# Mutational analysis of a three-helix minibinder against the ribonuclease P protein component

## Starting point and target site

The target is the ribonuclease P protein component from Acholeplasmataceae, a protein that assists the catalytic RNA of ribonuclease P in tRNA maturation. The binder is a 75-residue helical minibinder.

Target sequence: MNKEYIIKNQNEIDALFGKKNKIANQYFNILYQSNESHFRFAISVGKKYGNAVERNLIKRRIRHILHSIKEKILAFDFVVVCKANAKSLNYEEMSNTLKELLLKANIMEERNVQEI

Starting binder sequence: SILDEIKAMLEELKRIASPEYKKEIDKKIRLYEEVRAALADPNTSEQERGYAYYYRNKLHEAARRLLEKVRAENQ

Backbone model:
Amino acid sequence: MNKEYIIKNQNEIDALFGKKNKIANQYFNILYQSNESHFRFAISVGKKYGNAVERNLIKRRIRHILHSIKEKILAFDFVVVCKANAKSLNYEEMSNTLKELLLKANIMEERNVQEI
Amino acid sequence: SILDEIKAMLEELKRIASPEYKKEIDKKIRLYEEVRAALADPNTSEQERGYAYYYRNKLHEAARRLLEKVRAENQ
């Protein structure tokens, strides 16, 4: 995933937590806001989730999942907040439950891009 | 702006493309107008803005690719 899609500025990440746009399931919270460019994201994994190795593993998996659907993600900044329950998910389960949240938040297009 | 670039590419396509492309170009023009209108309206919702910017980006790439194809065919 190119650096242009990653929110690195902590103030920008913190601003998403201050917004009202939030959706959740038992595995993830997603906080989001529209932007004027293309999607950008951050991944938040608290220390309660696990040790550094475990936290880095879930970050890599989420980046891979988002990469696989990047052509469908609308112009939003969002942060994916990982709950401890996410440890129980294999890759396919994680992909499906994350996509479900993105679709419910209307930050992902459900269909392939219409012929333009 | 990106919208200005799209408009310029669509105008060029109208000028140089053979008639078989008219339907495809007209569809892109309609999408351009829809996106432009949505982004110009201050009452457009946050969700519609995310949608509009997404399709602006897709339209920019699609128009660029079509223009390259048409220019190559016209050589």
């Amino acid at each position: 995933m190119n650096k242009e899609y990653i929110i690195k500025n902590q103030n920008e990440i913190d601003a998403l937590f201050g917004k009202k746009n939030k959706i959740a399931n038992q595995y993830f919270n997603i906080l989001y806001q529209s932007n004027e460019s293309h999607f950008r994201f951050a991944i938040s994994v608290g220390k309660k989730y696990g040790n550094a190795v475990e936290r880095n593993l879930i970050k890599r998996r989420i980046r891979h999942i988002l990469h696989s659907i990047k052509e469908k993600i609308l112009a939003f900044d969002f942060v994916v907040v990982c709950k401890a329950n996410a440890k129980s998910l294999n890759y396919e389960e994680m992909s499906n439950t994350l996509k479900e949240l993105l679709l419910k938040a209307n930050i992902m297009e459900e269909r392939n891009v219409q012929e333009i | 702006s990106i919208l200005d670039e799209i408009k310029a590419m669509l105008e060029e396509l109208k000028r140089i493309a053979s008639p078989e492309y008219k339907k495809e170009i007209d569809k892109k023009i309609r999408l351009y107008e829809e996106v432009r209108a949505a982004l110009a309206d201050p009452n457009t919702s946050e969700q519609e803005r995310g949608y509009a910017y997404y399709y602006r980006n897709k339209l920019h790439e699609a128009a660029r690719r079509l223009l390259e194809k048409v220019r190559a065919e016209n050589q």

Both the structures and the binding effects discussed here are computed, from modelled complexes and their predicted interfaces; nothing has been measured.

The target site combines several surfaces. Strand residues N21, Y32, Q33, S34 and F76 lie beside a polar loop, N35 to S37. A second loop, I73 to A75, follows E71 at the end of a helix. The C-terminal region adds A105, N106, E109, R111, V113 and E115, and ends at I116. The starting binder meets this site with helices 2 and 3. Each variant below is compared with the template, the best design so far.

## L31R + Y54D

The variant L31R + Y54D, modelled in complex with the target, is seemingly a weaker binder, and the template stands. In the template, L31 on helix 2 packs against target I116. Y54 on helix 3 lies against E71, K72, I73, L74 and V113, and its side chain hydrogen-bonds to the backbone of E71. Neither new side chain is placed reliably. Both mutations put charge where the template has largely hydrophobic contact, a plausible cause, but their effects cannot be separated here.

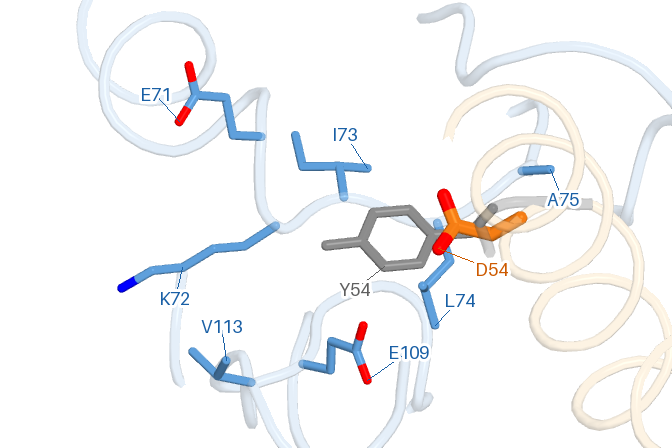
Close-up of Y54D, with the old side chain in gray, the new one in orange and target residues, including E71, L74 and V113, in blue. Throughout, dashed lines are the polar contacts of just the one model drawn; a bond that most other predictions lack is treated as absent in the text.

## K27Q

When K27Q is introduced into the template, predicted binding is left essentially unchanged, and the mutation is not carried forward. K27, on helix 2, only grazes target E115, and glutamine makes no lasting contact there. The binder's L59 also loses its packing on I116. With so little contact at position 27 to begin with, a small effect is unsurprising.

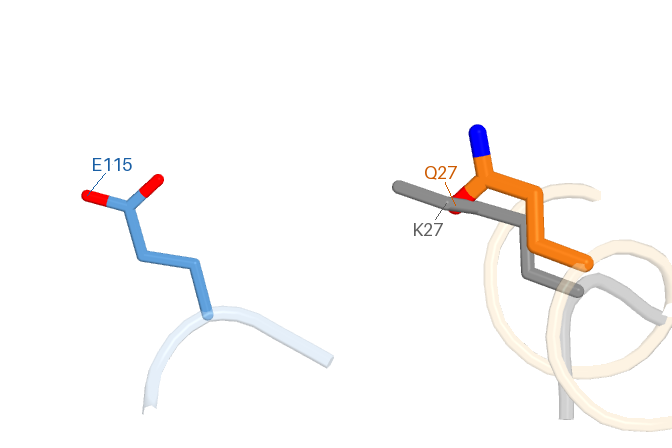
Close-up of K27Q beside target residue E115.

## G50M

In silico, G50M should lower affinity for the target, so the template keeps its glycine. G50 sits on helix 3, where its backbone hydrogen-bonds with the backbone of target A75. The methionine side chain has no dependable modelled position. Its bulk probably disturbs an approach that glycine, with no side chain, permits.

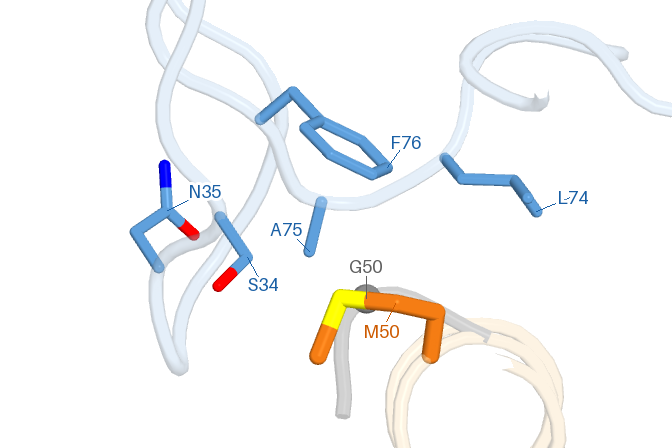
Close-up of G50M, with target residues S34, N35, L74, A75 and F76.

## E24F + Y54D

For E24F + Y54D, the predicted consequence for complex formation is a loss, and neither mutation is kept. E24, on helix 2, has no stable target contact in the template, whereas Y54 has the broad contacts already described. Both replacements are poorly defined in the model. Losing the tyrosine ring at position 54 may matter, but E24F changes at the same time, so the cause remains open.

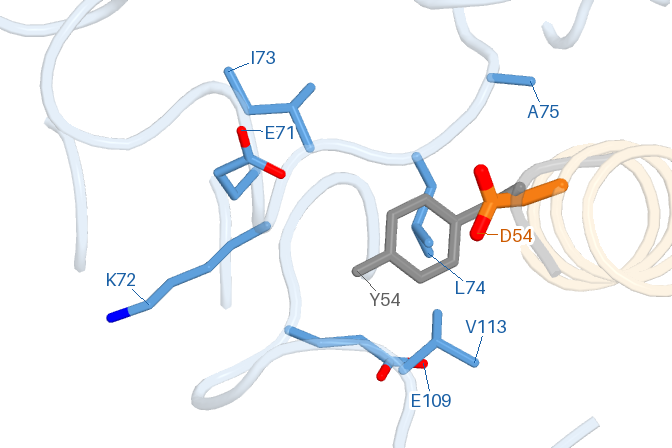
Close-up of Y54D, with target residues E71, K72, I73, L74, A75, E109 and V113.

## K58V

The variant K58V, modelled in complex with the target, is seemingly a stronger binder, and V58 enters the template. K58, on helix 3, forms a salt bridge with target E71 and packs on V113 and I116. Valine gives up the salt bridge but keeps both hydrophobic contacts. A nonpolar side chain probably suits these two neighbours better than a charged one. Elsewhere, the binder's Q47 gains a hydrogen bond to Y32, while a few contacts of K28, E46 and Q47 disappear.

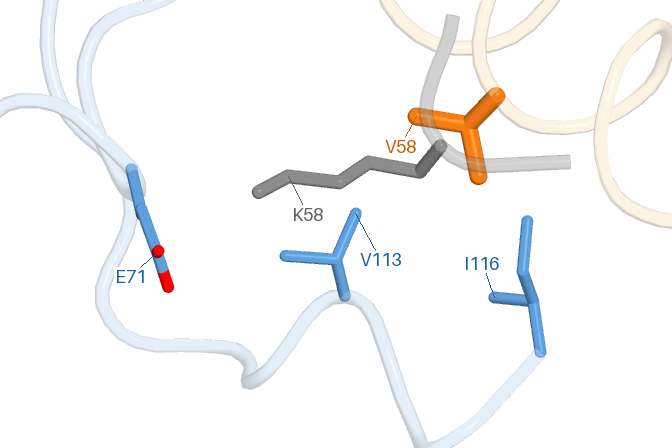
Close-up of K58V, with target residues E71, V113 and I116.

## Y53K

When Y53K is introduced into the template, predicted binding is strongly weakened, and Y53 is retained. This helix 3 tyrosine packs on target N35 and E36 and hydrogen-bonds to E36. The lysine is not confidently positioned, even though its positive charge might be expected to attract E36. The loss of the aromatic ring is a likely reason.

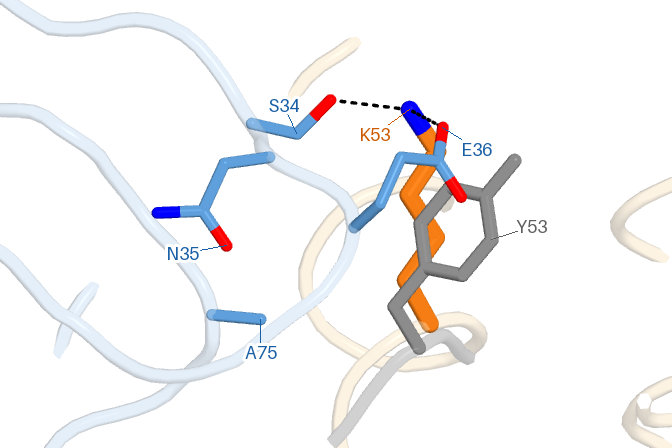
Close-up of Y53K, with target residues S34, N35, E36 and A75.

## E46T + Y53F

In silico, E46T + Y53F should raise affinity for the target, and both mutations join the template. E46, near the start of helix 3, packs on Q33 and S34 and hydrogen-bonds to S34. T46 gives up those hydrogen bonds but packs on Y32, Q33 and S34. F53 keeps the tyrosine's packing on N35 and E36 without its hydrogen bond to E36. The binder's N57 also gains a hydrogen bond to the backbone of E36. An uncharged residue at 46 and a fully nonpolar ring at 53 may each help, but this variant does not show which matters.

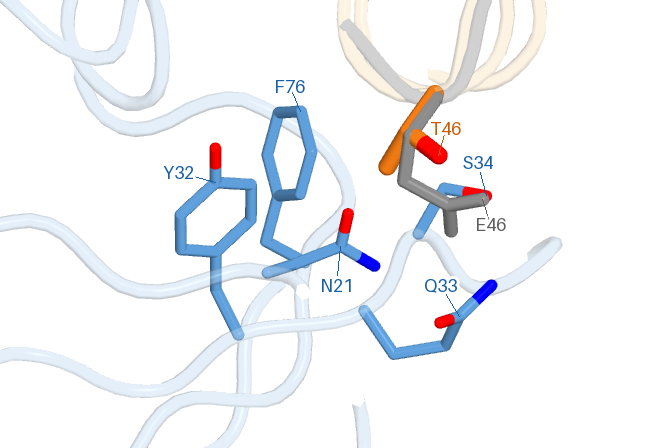
Close-up of E46T, with target residues N21, Y32, Q33, S34 and F76.

## K28E + N57Y

For K28E + N57Y, the predicted consequence for complex formation is a large loss, and the template is unchanged. On helix 2, the K28 side chain hydrogen-bonds to the backbone of I116. On helix 3, N57 does the same with the backbones of E36 and S37. Neither replacement has a trustworthy placement. The first reverses a charge and the second adds bulk, and either could be responsible.

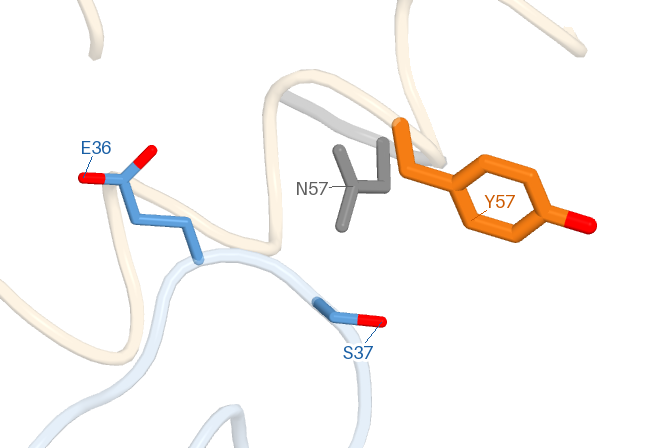
Close-up of N57Y, with the variant laid onto the earlier design's pose, near target residues E36 and S37.

## Q47K + Y54R

The variant Q47K + Y54R, modelled in complex with the target, is seemingly a much weaker binder, and it is set aside. Q47 hydrogen-bonds to target Y32 and to the backbone of A105, and packs on N106. Y54 packs on L74 and V113 and hydrogen-bonds to the backbone of E71. Both new side chains are uncertain in the model. Two long, positively charged groups probably fit these contacts poorly, though the share of each is unknown.

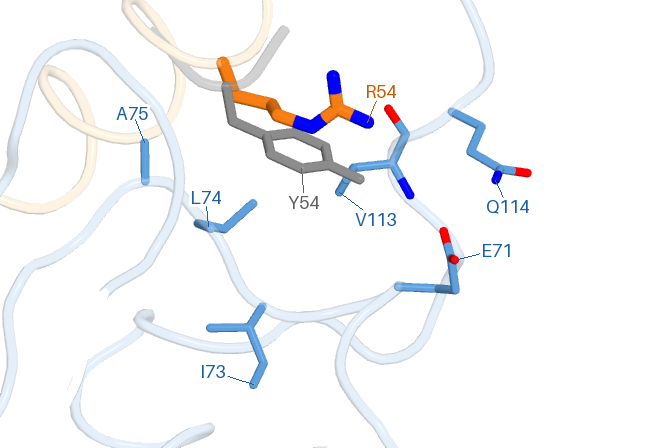
Close-up of Y54R, with target residues E71, I73, L74, A75, V113 and Q114.

## F53Y

When F53Y is introduced into the template, predicted binding is weakened, so F53 stays. This reversal tests position 53 alone, with T46 in place. Tyrosine still packs on N35 and E36, so its own contacts do not explain the loss. The binder's T46, however, no longer packs on Y32, Q33 and S34, although it gains a hydrogen bond to the backbone of S34. The result suggests that Y53F contributed to the earlier gain; the share due to E46T remains untested.

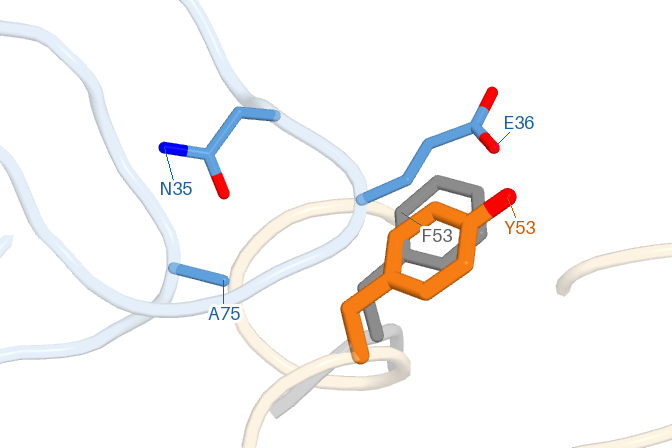
Close-up of F53Y, with target residues N35, E36 and A75.

## L31Y

In silico, L31Y should greatly lower affinity for the target, and leucine is kept. L31 packs on I116 from helix 2, and the tyrosine that replaces it cannot be placed with confidence. The larger, more polar side chain probably suits this small hydrophobic contact less well.

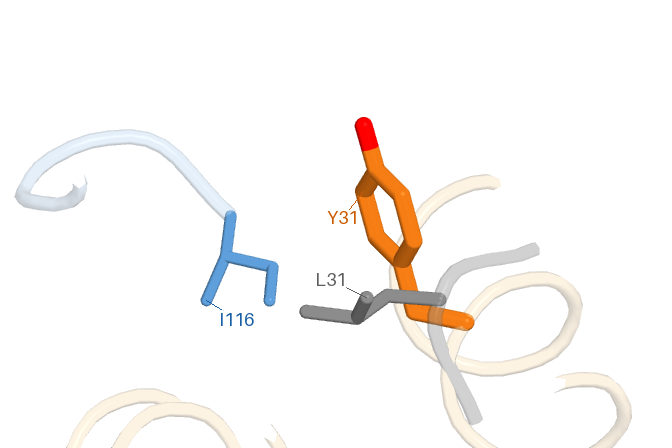
Close-up of L31Y beside target residue I116.

## Y51R

For Y51R, the predicted consequence for complex formation is a large gain, and R51 enters the template. Y51, on helix 3, packs only on target L74. Arginine keeps that packing and adds a salt bridge with E109, although it also lies near the like charge of R111. The attraction to E109 probably outweighs that repulsion.

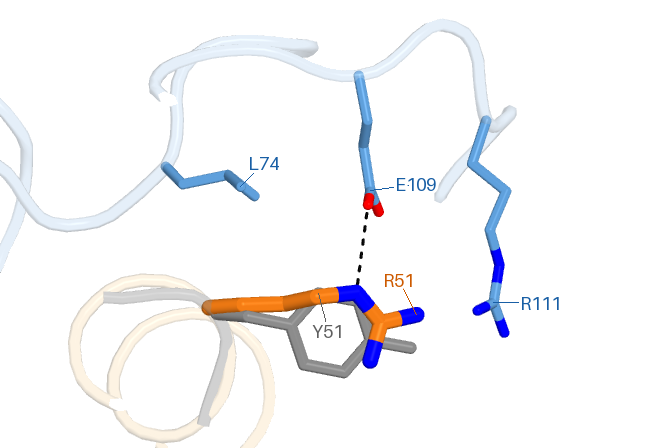
Close-up of Y51R, with target residues L74, E109 and R111.

## R56H

The variant R56H, modelled in complex with the target, is seemingly a weaker binder, and R56 remains. The arginine, on helix 3, hydrogen-bonds through its side chain to the backbone of E36. Histidine makes no stable contact, probably because it is too short to replace this interaction.

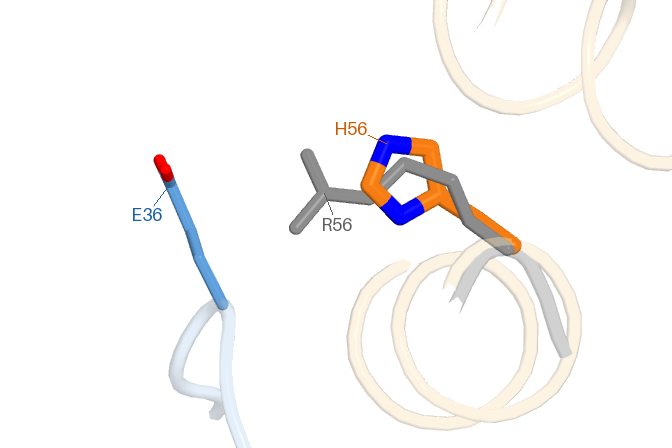
Close-up of R56H beside target residue E36.

## K28E

When K28E is introduced into the template alone, predicted binding is greatly weakened, and the lysine is retained. Its hydrogen bond to the backbone of I116 disappears. So do the hydrogen bond from the binder's Y54 to the backbone of E71 and the packing of Y55 on E109. Reversing the charge is the likely cause. The mutation is thus damaging without N57Y, whose own effect remains unknown.

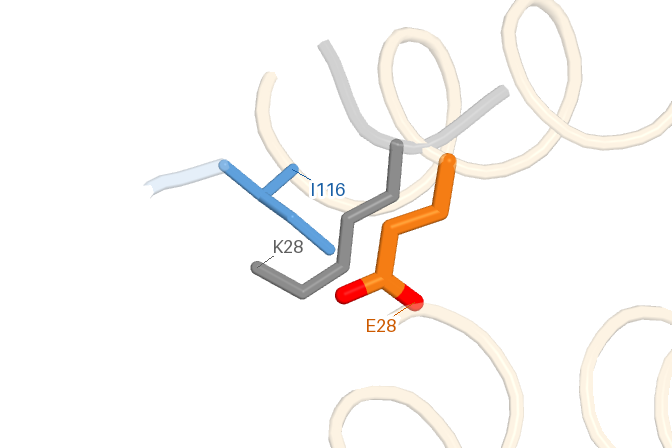
Close-up of K28E beside target residue I116.

## R51A

In silico, R51A should greatly lower affinity for the target, so R51 is kept. Alanine loses the salt bridge with E109 and has only slight contact with L74 and F76. It also removes the like charge near R111, which brings no net benefit. Packing gained between the binder's Y55 and V113 does not compensate. The result supports a favourable role for the arginine's charge and reach.

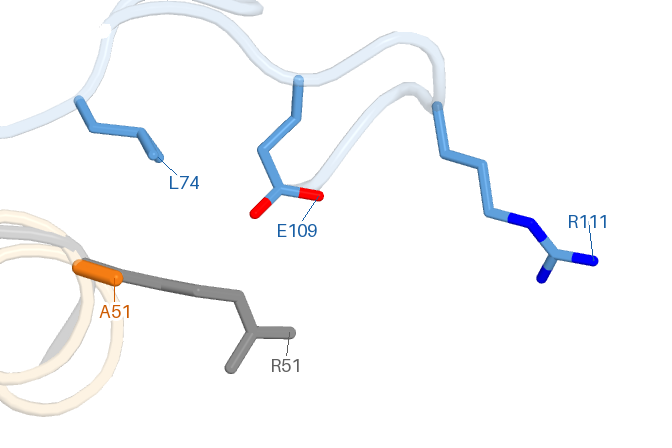
Close-up of R51A, with target residues L74, E109 and R111.

## R56G

For R56G, the predicted consequence for complex formation is a loss, and the template is unchanged. Glycine has no side chain to replace the arginine's hydrogen bond to the backbone of E36. Added helix flexibility may also contribute.

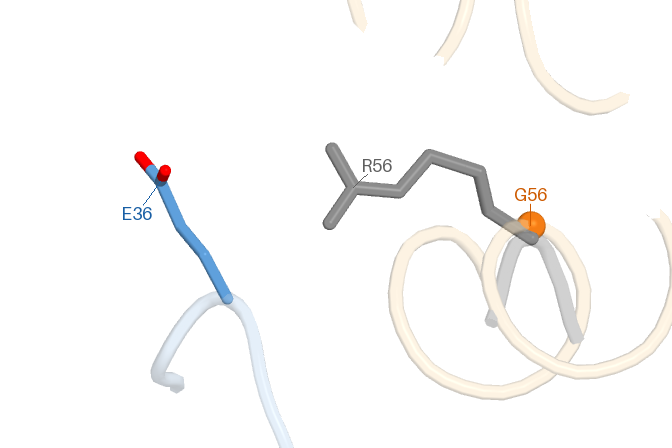
Close-up of R56G beside target residue E36.

## Q47H

The variant Q47H, modelled in complex with the target, is seemingly a weaker binder, and Q47 stays. Histidine keeps the hydrogen bond to Y32 and the packing on N106, and even adds contacts with Y32 and the backbone of A105. Its own contacts therefore do not explain the result. Losses elsewhere may: Y55 no longer packs on E109, and N57 loses its hydrogen bond to the backbone of E36.

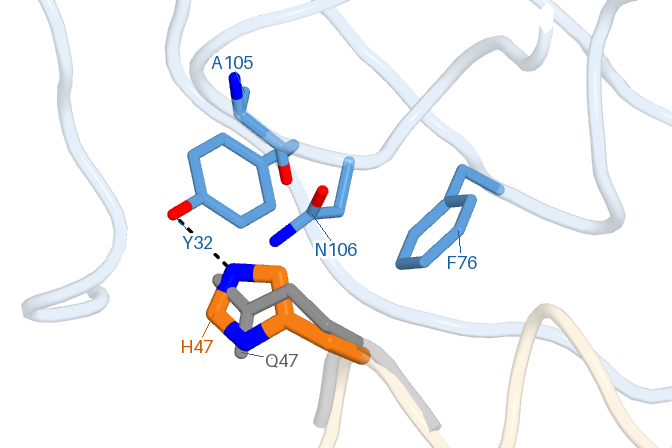
Close-up of Q47H, with target residues Y32, F76, A105 and N106.

## The final design

The best design overall is the template carrying E46T, Y51R, Y53F and K58V, predicted to bind far better than the starting design.

Final binder sequence: SILDEIKAMLEELKRIASPEYKKEIDKKIRLYEEVRAALADPNTSTQERGRAFYYRNVLHEAARRLLEKVRAENQ

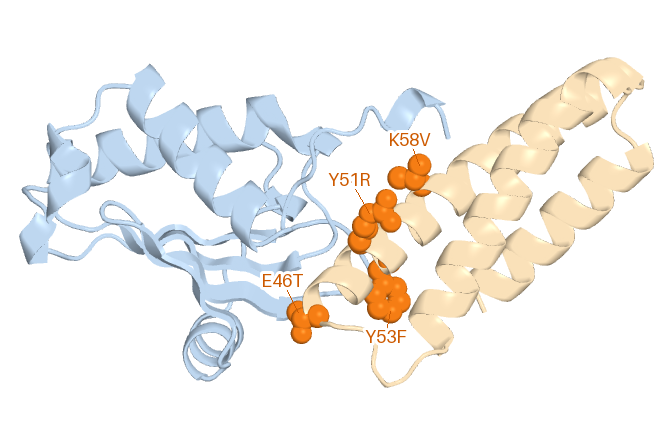
The whole final complex, with the target in pale blue, the binder in pale orange and the side chains that differ from the start as orange spheres.

## What this target wants from a binder

The predictions favor an interface carried mainly by helix 3, with support from K28 and L31 on helix 2. Position 51 gives the clearest lesson: arginine, which reaches E109 while packing on L74, is preferred to both tyrosine and alanine. At position 53, facing N35 and E36, an aromatic ring is favored, phenylalanine over tyrosine, while lysine is strongly disfavored. Valine at 58 suits V113 and I116 better than lysine, despite the lost salt bridge to E71.

Near I116, the predictions favor a positive charge at 28 and leucine at 31. Glutamate at 28 and tyrosine at 31 are both strongly disfavored. Position 50 favors glycine over methionine beside A75, and position 56 favors arginine, whose side chain reaches the backbone of E36. Glutamine at 47 is preferred to histidine, for reasons the contacts only partly explain.

Some conclusions remain tentative. Every variant with a charged residue in place of Y54 is predicted to be weaker, but always alongside a second mutation. Threonine at 46 is supported only in combination with Y53F, and N57Y was tested only with the damaging K28E. Overall, the predictions favor matching nonpolar side chains to the target's hydrophobic patches, placing positive charge where it meets E109, and avoiding added bulk or reversed charge at close contacts.